Engineer: Which surface does this minibinder cover? The target is an AMP-binding protein from Adlercreutzia mucosicola, possibly just one domain of it.

Target sequence: MSVYNQVSFYGQGSDMTASRFLKEVSRECREHPDRVAYFTSRGGVSDFLTYGELDRWSDGLAAFLRREAPEGKPVVVYGHKSPLMLVSFFAAVKAGLPYAPIDIAYPADRVADILEQIGRPLVISLSDDPLVADAYLAERVLGKDEVHAACM

Starting binder: SKLKELKKEFKKELKKRMKKINPNEEEIDEIDEVFSDDDDDEDDDEILKKIILLVLLIAALPFSGKFPSLKWFKSLFFFKK

Predicted structure:
């Protein structure tokens, strides 16, 4: 029996409801592609994400995740509030994968415990500093450049 | 509006899924506060951001207890105080 709630754990099994939710959000992103969906004032004065970019980049990253993410495991998204973090969450949802956000404020032993409980997940690391857990606890660690390349 | 109806539908779906995992009253109160149906001052852009947040929360429910709180997810977007 899975450690996770079975109803919630099988995201692609959310049937027409989940599929319709994603379709409606994507339609709205495409209707307003130049509007700012997310803006960060500490990541840089010009660092923003439009709805068009959110939709397009998350589609690209979702395709990557469907190919590369370990089967049956959540994708870990490690970082702090940023445009690529939002893209990564949305990409996991589009890929039908569970995701586990971990803020950079988490202590290293808590991060390690989460990675061990999941069992060597793919980790999207969006921090300027290295992931605070040993690399062997992840099947793969993608840094910002790799994530950005997968969005393209 | 179309976006207001989507927000209501997604909020209802989130609460339905939360009931299956026995949420505490505090979590339900936060959902009702953040996604209030009677906020007539919301523009379409703010509603869209809340809809996106609702989708993210629905997808995150399998890991409730391992994730940051609703407060952390709310802070992803700059909603007015």
């Amino acid at each position: 029996m899975s450690v996770y709630n079975q109803v919630s754990f099988y995201g692609q099994g959310s049937d027409m409801t989940a599929s319709r939710f994603l379709k409606e959000v994507s339609r709205e992103c495409r209707e307003h592609p130049d509007r700012v969906a997310y803006f960060t004032s500490r990541g840089g004065v010009s660092d923003f994400l439009t709805y068009g970019e959110l939709d397009r980049w998350s589609d690209g990253l979702a395709a990557f995740l469907r190919r590369e993410a370990p089967e049956g495991k959540p994708v870990v998204v490690y970082g702090h509030k940023s445009p690529l973090m939002l893209v990564s969450f949305f990409a996991a949802v589009k890929a039908g994968l569970p995701y586990a956000p971990i803020d950079i404020a988490y202590p290293a032993d808590r991060v390690a415990d989460i990675l061990e409980q999941i069992g060597r997940p793919l980790v999207i690391s969006l921090s300027d500093d290295p992931l605070v857990a040993d690399a062997y606890l992840a099947e793969r660690v993608l840094g910002k450049d790799e994530v950005h390349a997968a969005c393209m | 509006s179309k976006l207001k109806e989507l927000k209501k539908e997604f909020k209802k779906e989130l609460k339905k899924r939360m009931k299956k995992i026995n949420p505490n009253e505090e979590e339900i109160d936060e959902i009702d506060e953040v996604f209030s149906d009677d906020d007539d001052d919301e523009d379409d852009d703010e509603i869209l951001k809340k809809i996106i947040l609702l989708v993210l929360l629905i997808a995150a429910l399998p890991f409730s207890g391992k994730f940051p709180s609703l407060k952390w997810f709310k802070s992803l977007f700059f909603f007015k105080k």

Analyst: It covers a broad, largely hydrophobic patch with charged edges. Binder helix 1 lies along target Phe21 and Glu28, helix 3 against target Tyr51 and Phe90, and helix 4 over target Met85, Leu86 and Phe89. All structures and binding effects here are computed predictions, not laboratory measurements.

Engineer: The first round swaps L61K in a binder loop, where Leu61 has no lasting target contact. What happens?

Analyst: Predicted affinity rises, making this the baseline, the design that further swaps build on and are compared with. Lys61 rests against target Tyr4 and Pro98, perhaps using its long hydrocarbon stem while its charge stays in water.

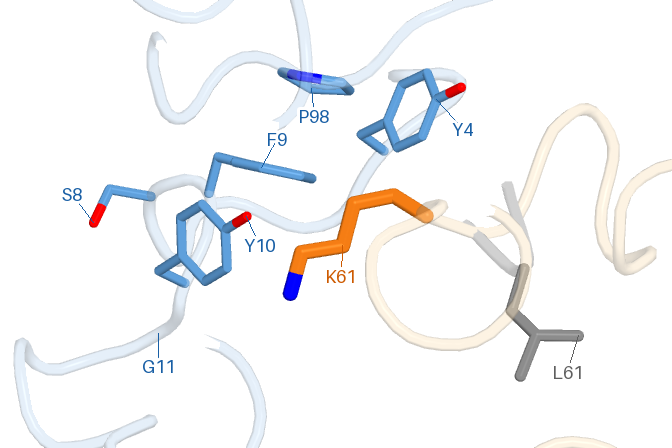
L61K, old side chain gray and new orange, with target residues including Tyr4 and Pro98 in blue. Here and below, any dashes link polar atoms that lie close in one sampled model; the description keeps to bonds found in a majority of the models.

Engineer: And K61A, shortening that lysine beside target Tyr4 and Pro98?

Analyst: Predicted affinity holds steady, so Lys61 stays. Alanine touches target Pro74 and forms a backbone hydrogen bond with target Tyr99, suggesting the loop can engage without a positive charge here.

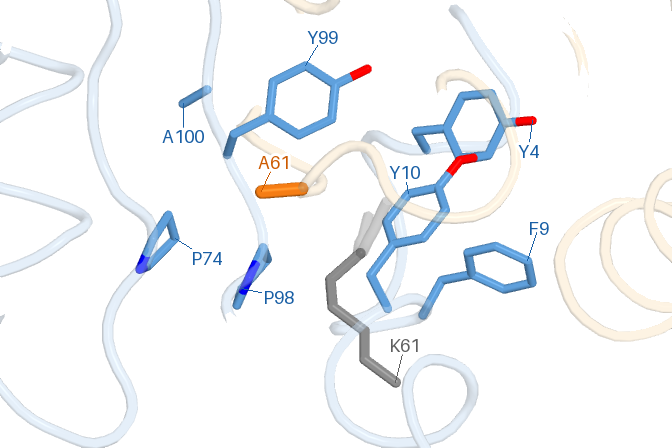
K61A near target Pro74, Pro98 and Tyr99.

Engineer: What about K61L, F63Y and W72Y? On the target, Lys61 meets Tyr4 and Pro98, and Phe63 meets Tyr4, Ile114 and Ile118. Trp72 covers target Met85, Phe89 and Pro101 and hydrogen-bonds to Asp103.

Analyst: Expected affinity is about the same, and none is kept. Leu61 disengages, Tyr63 finds target Phe9, Tyr10 and Pro98, and Tyr72 lies against target Lys81, Phe89 and Pro101. Gains and losses may cancel.

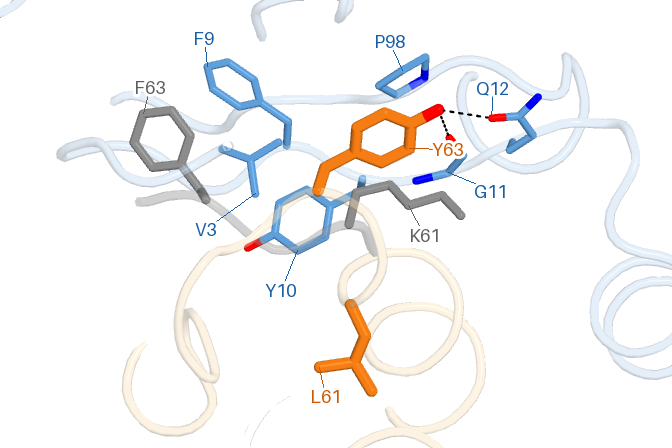
F63Y and K61L near target Phe9, Tyr10 and Pro98, with the old binder overlaid on the new pose.

Engineer: Binder Glu13 lies against target Thr17 and Phe21. How does E13Q fare?

Analyst: It is predicted to diminish binding and is dropped. Gln13 retains only target Thr17, and binder Val55 and Ile58 also leave target Phe21. Glutamate may help position the helices, though no salt bridge explains why its charge would matter.

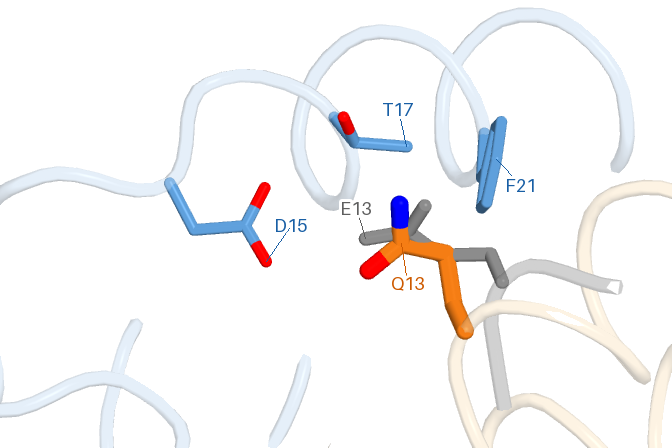
E13Q beside target Asp15, Thr17 and Phe21.

Engineer: Binder Leu76 touches target Lys81 and Phe89, with a backbone hydrogen bond to Tyr38. What does L76F do?

Analyst: This swap is predicted to boost binding and joins the baseline. Phe76 keeps those contacts and adds packing against target Tyr38, Met85 and Leu86. The larger ring probably fills this hydrophobic pocket more completely.

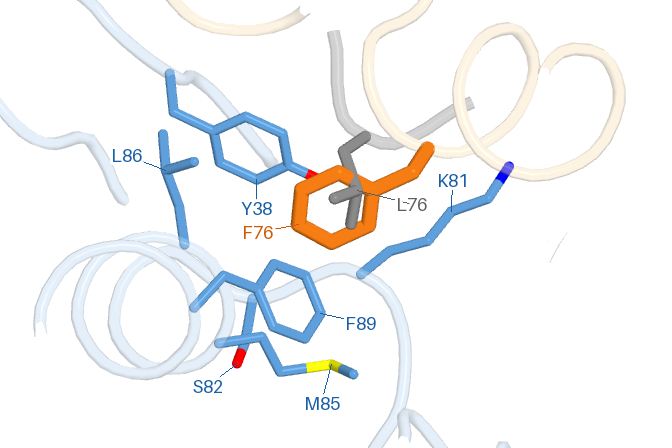
L76F among target Tyr38, Lys81, Met85, Leu86 and Phe89.

Engineer: And F67Y, where binder Phe67 only grazes target Tyr99 and Ala100?

Analyst: Predicted affinity is essentially unchanged, so Phe67 stays. Tyrosine makes no persistent contact, and its hydroxyl apparently finds no partner.

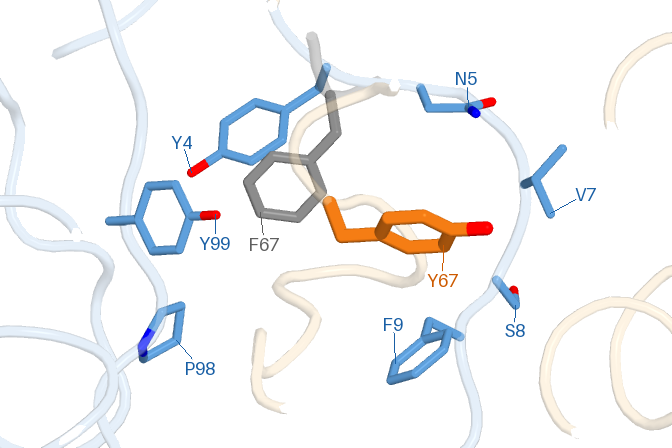
F67Y near target Tyr4, Phe9 and Tyr99.

Engineer: The binder's own Lys81 has no regular target partner. What comes of K81N?

Analyst: No real change in affinity is predicted, and the baseline stands. Asn81 touches the target's Lys81, but one contact at a chain end may be worth little.

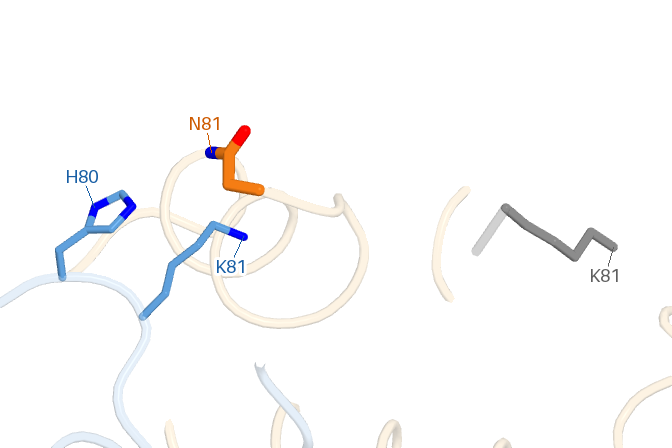
K81N near target His80 and Lys81, with the old binder overlaid on the new pose.

Engineer: Binder Pro68 sits against target Pro101. What about P68V?

Analyst: Predicted affinity stays level, and proline remains. Valine reaches target Tyr99 as well as Pro101, so either small nonpolar residue seems adequate.

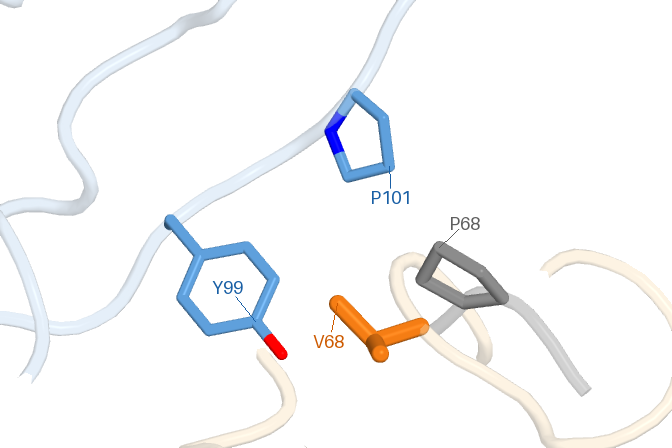
P68V beside target Tyr99 and Pro101.

Engineer: Binder Arg17 leans on target Tyr10 and forms a salt bridge with Asp15. And R17K?

Analyst: Expected affinity is similar, so the baseline keeps arginine. Lysine loses both contacts, which suggests they contribute little.

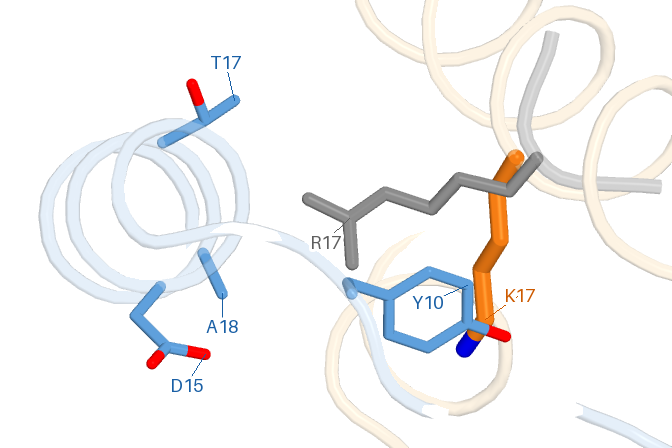
R17K near target Tyr10 and Asp15.

Engineer: What does K20F do, given that binder Lys20 has no stable hold on the target?

Analyst: Predicted affinity hardly moves, and the swap is set aside. The ring finds no hold either, and added hydrophobicity presumably needs a surface to cover.

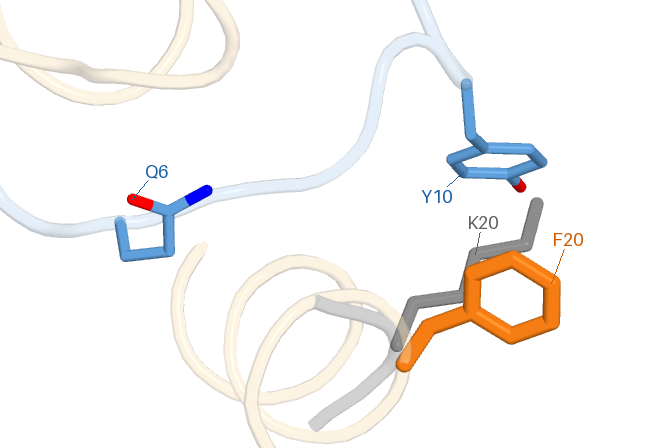
K20F with target Gln6 and Tyr10.

Engineer: This round combines L6A, F63I and F76I. Leu6 touches target Glu24 and Glu28, Phe63 now touches target Pro74, Gln117 and Ile118, and Phe76 occupies its pocket. The result?

Analyst: Predicted affinity falls sharply, and all are discarded. The binder shifts, Ala6 loses contact, and Ile63 moves to target Tyr4, Ala100 and Ile114. Ile76 keeps its backbone bond but packs only against target Lys81. An underfilled pocket is a plausible cause, though the swaps aren't separated.

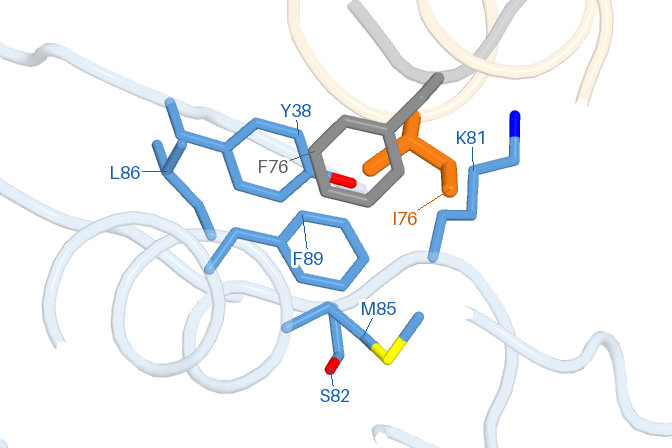
F76I among target Tyr38, Lys81, Leu86 and Phe89.

Engineer: How about D45F, K49F and K61I? Asp45 has a salt bridge to target Arg35 and hydrogen bonds to Tyr51. Lys49 touches target Ala37, and Lys61 target Val7, Tyr10 and Pro98.

Analyst: Together they are expected to reduce affinity, so the baseline stands. In a shifted pose, Phe45 lies on target Arg35 and Tyr51, Phe49 on target Ala37 and Tyr38, and Ile61 disengages. The new packing may not repay the loss of aspartate's polar bonds and the loop contacts.

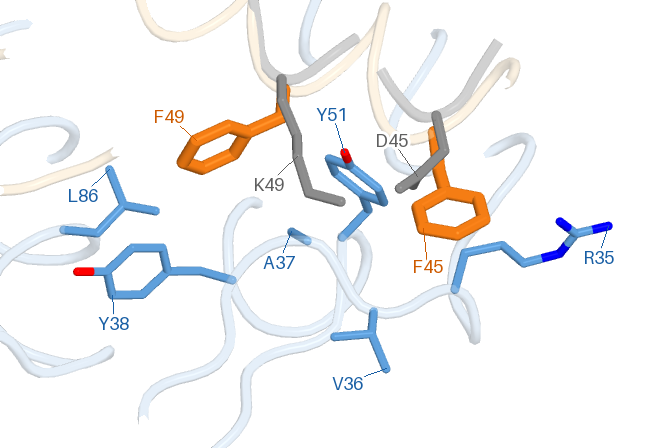
D45F and K49F near target Arg35, Ala37, Tyr38 and Tyr51.

Engineer: And E13L, L48K and F76A? Glu13 meets target Thr17 and Phe21, Leu48 meets target Glu28, His32 and Tyr51, and Phe76 is in its pocket.

Analyst: Predicted affinity is much lower, and none is kept. Leu13 loses target Thr17, Lys48 hydrogen-bonds to the backbone of target Glu28, and Ala76 merely brushes target Tyr38. Emptying the pocket probably hurts, but the other swaps may contribute.

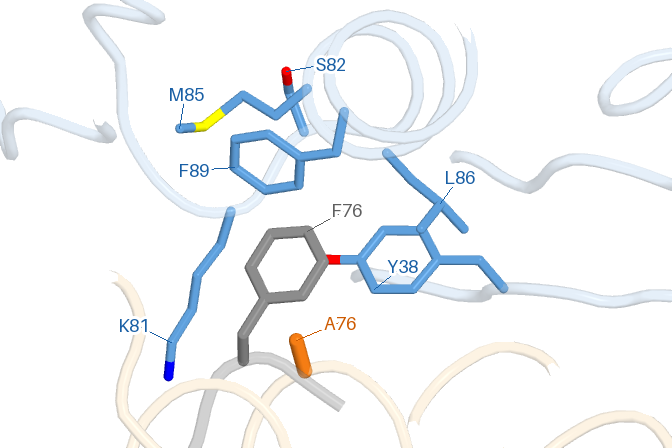
F76A among target Tyr38, Met85, Leu86 and Phe89.

Engineer: What of L48F, F79G and K81N? Leu48 again touches target Glu28, His32 and Tyr51, while binder Phe79 and Lys81 lack lasting contacts.

Analyst: Predicted affinity is higher, and all three enter the baseline. The binder repositions, with Phe48 against target Val25, Glu28, Cys29 and Tyr51. Gly79 makes a backbone hydrogen bond to target Lys81, and Asn81 bonds to the backbone of target Ser41. A broader ring and a more flexible tail may both help. K81N alone was neutral, and neither other swap is isolated.

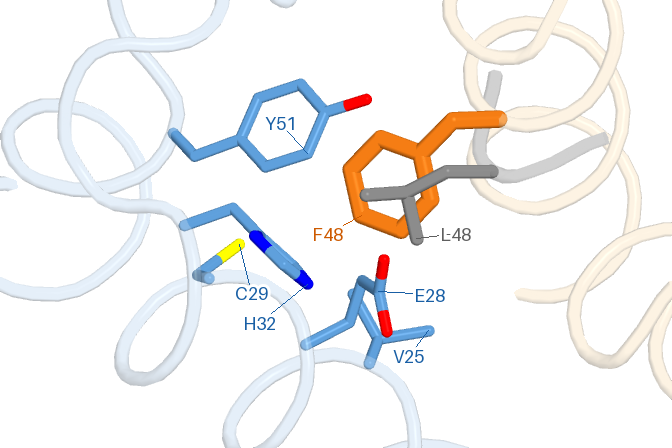
L48F among target Val25, Glu28, Cys29 and Tyr51.

Engineer: Binder Ile51 only skims target Val25. What happens with I51S?

Analyst: It is expected to reduce affinity greatly, so isoleucine stays. Ser51 touches target Phe21, while helix 1 contacts rearrange: binder Lys2 trades salt bridges with target Glu28 and Glu31 for one with Glu24. Ile51 may brace the binder's helices, a job ill suited to small, polar serine.

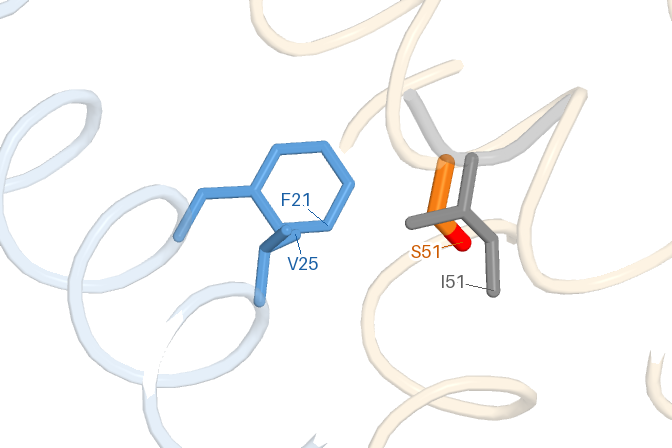
I51S near target Phe21 and Val25.

Engineer: And E13D, F67I and F76H? Glu13 touches target Thr17 and Phe21. Phe67 now touches target Val7 and Phe9 and pairs backbones with Asn5, while Phe76 fills its pocket.

Analyst: Predicted affinity falls steeply, leaving the baseline in place. Asp13 keeps only target Phe21, and Ile67 only target Phe9. His76 exchanges its pocket contacts for a hydrogen bond to target Asp103. A polar ring probably suits the pocket poorly, though all three positions lose contacts.

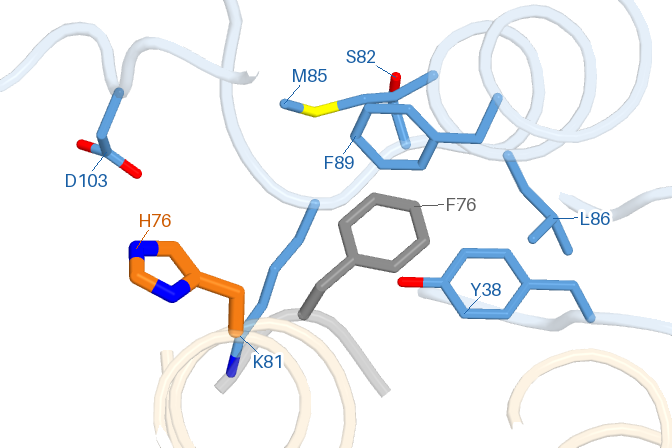
F76H with target Tyr38, Leu86, Phe89 and Asp103.

Engineer: How do F10M, P62S and F73V fare? Phe10 rests on target Phe21, Pro62 on target Phe9, and Phe73 on target Phe89 and Tyr99.

Analyst: The set is predicted to diminish binding and is dropped. The binder shifts, and although Met10 still reaches target Phe21, Ser62 just grazes target Tyr10 and Val73 loses contact. Lost aromatic packing or a looser loop could be responsible.

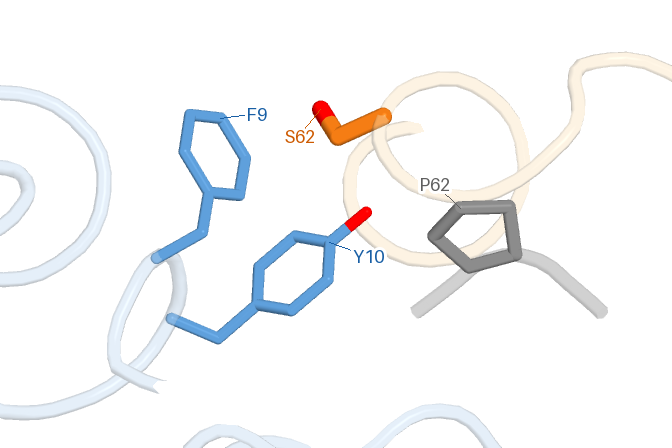
P62S near target Phe9 and Tyr10, with the old binder overlaid on the new pose.

Engineer: Binder Ile52 contacts target Leu54 and Phe90. What about I52A?

Analyst: Predicted affinity is about even, and Ile52 stays. Alanine still touches target Phe90, while binder Phe48 picks up target Ala37 and Leu54, possibly compensating.

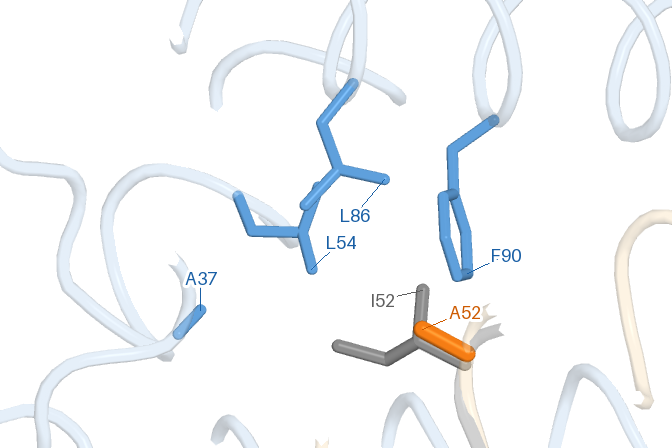
I52A near target Ala37, Leu54 and Phe90.

Engineer: Which design comes out best overall?

Analyst: The one carrying L48F, L61K, L76F, F79G and K81N, whose predicted affinity is far higher than the starting binder's, with a confidently modelled interface.

Final sequence: SKLKELKKEFKKELKKRMKKINPNEEEIDEIDEVFSDDDDDEDDDEIFKKIILLVLLIAAKPFSGKFPSLKWFKSFFFGKN

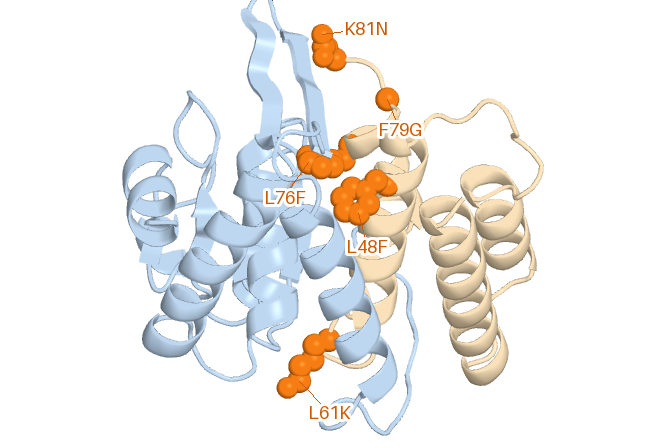
The final complex, target pale blue and binder pale orange, with side chains changed from the start as orange spheres.

Engineer: What does this target want from a binder?

Analyst: The predictions most clearly favor a large hydrophobic ring at binder position 76, among target Tyr38, Met85, Leu86 and Phe89. They also favor binder Phe48, Gly79 and Asn81 as a group, and lysine or alanine at 61. They support keeping binder Glu13 by target Phe21, and hydrophobic Ile51 despite its scant contact. Evidence for binder Asp45 and Phe73 is weaker, coming only from combined swaps.

They disfavor glutamine at 13, serine at 51, and combinations putting a smaller or polar residue at 76. Adding a ring where it cannot reach the target, as at 20, brings no predicted gain.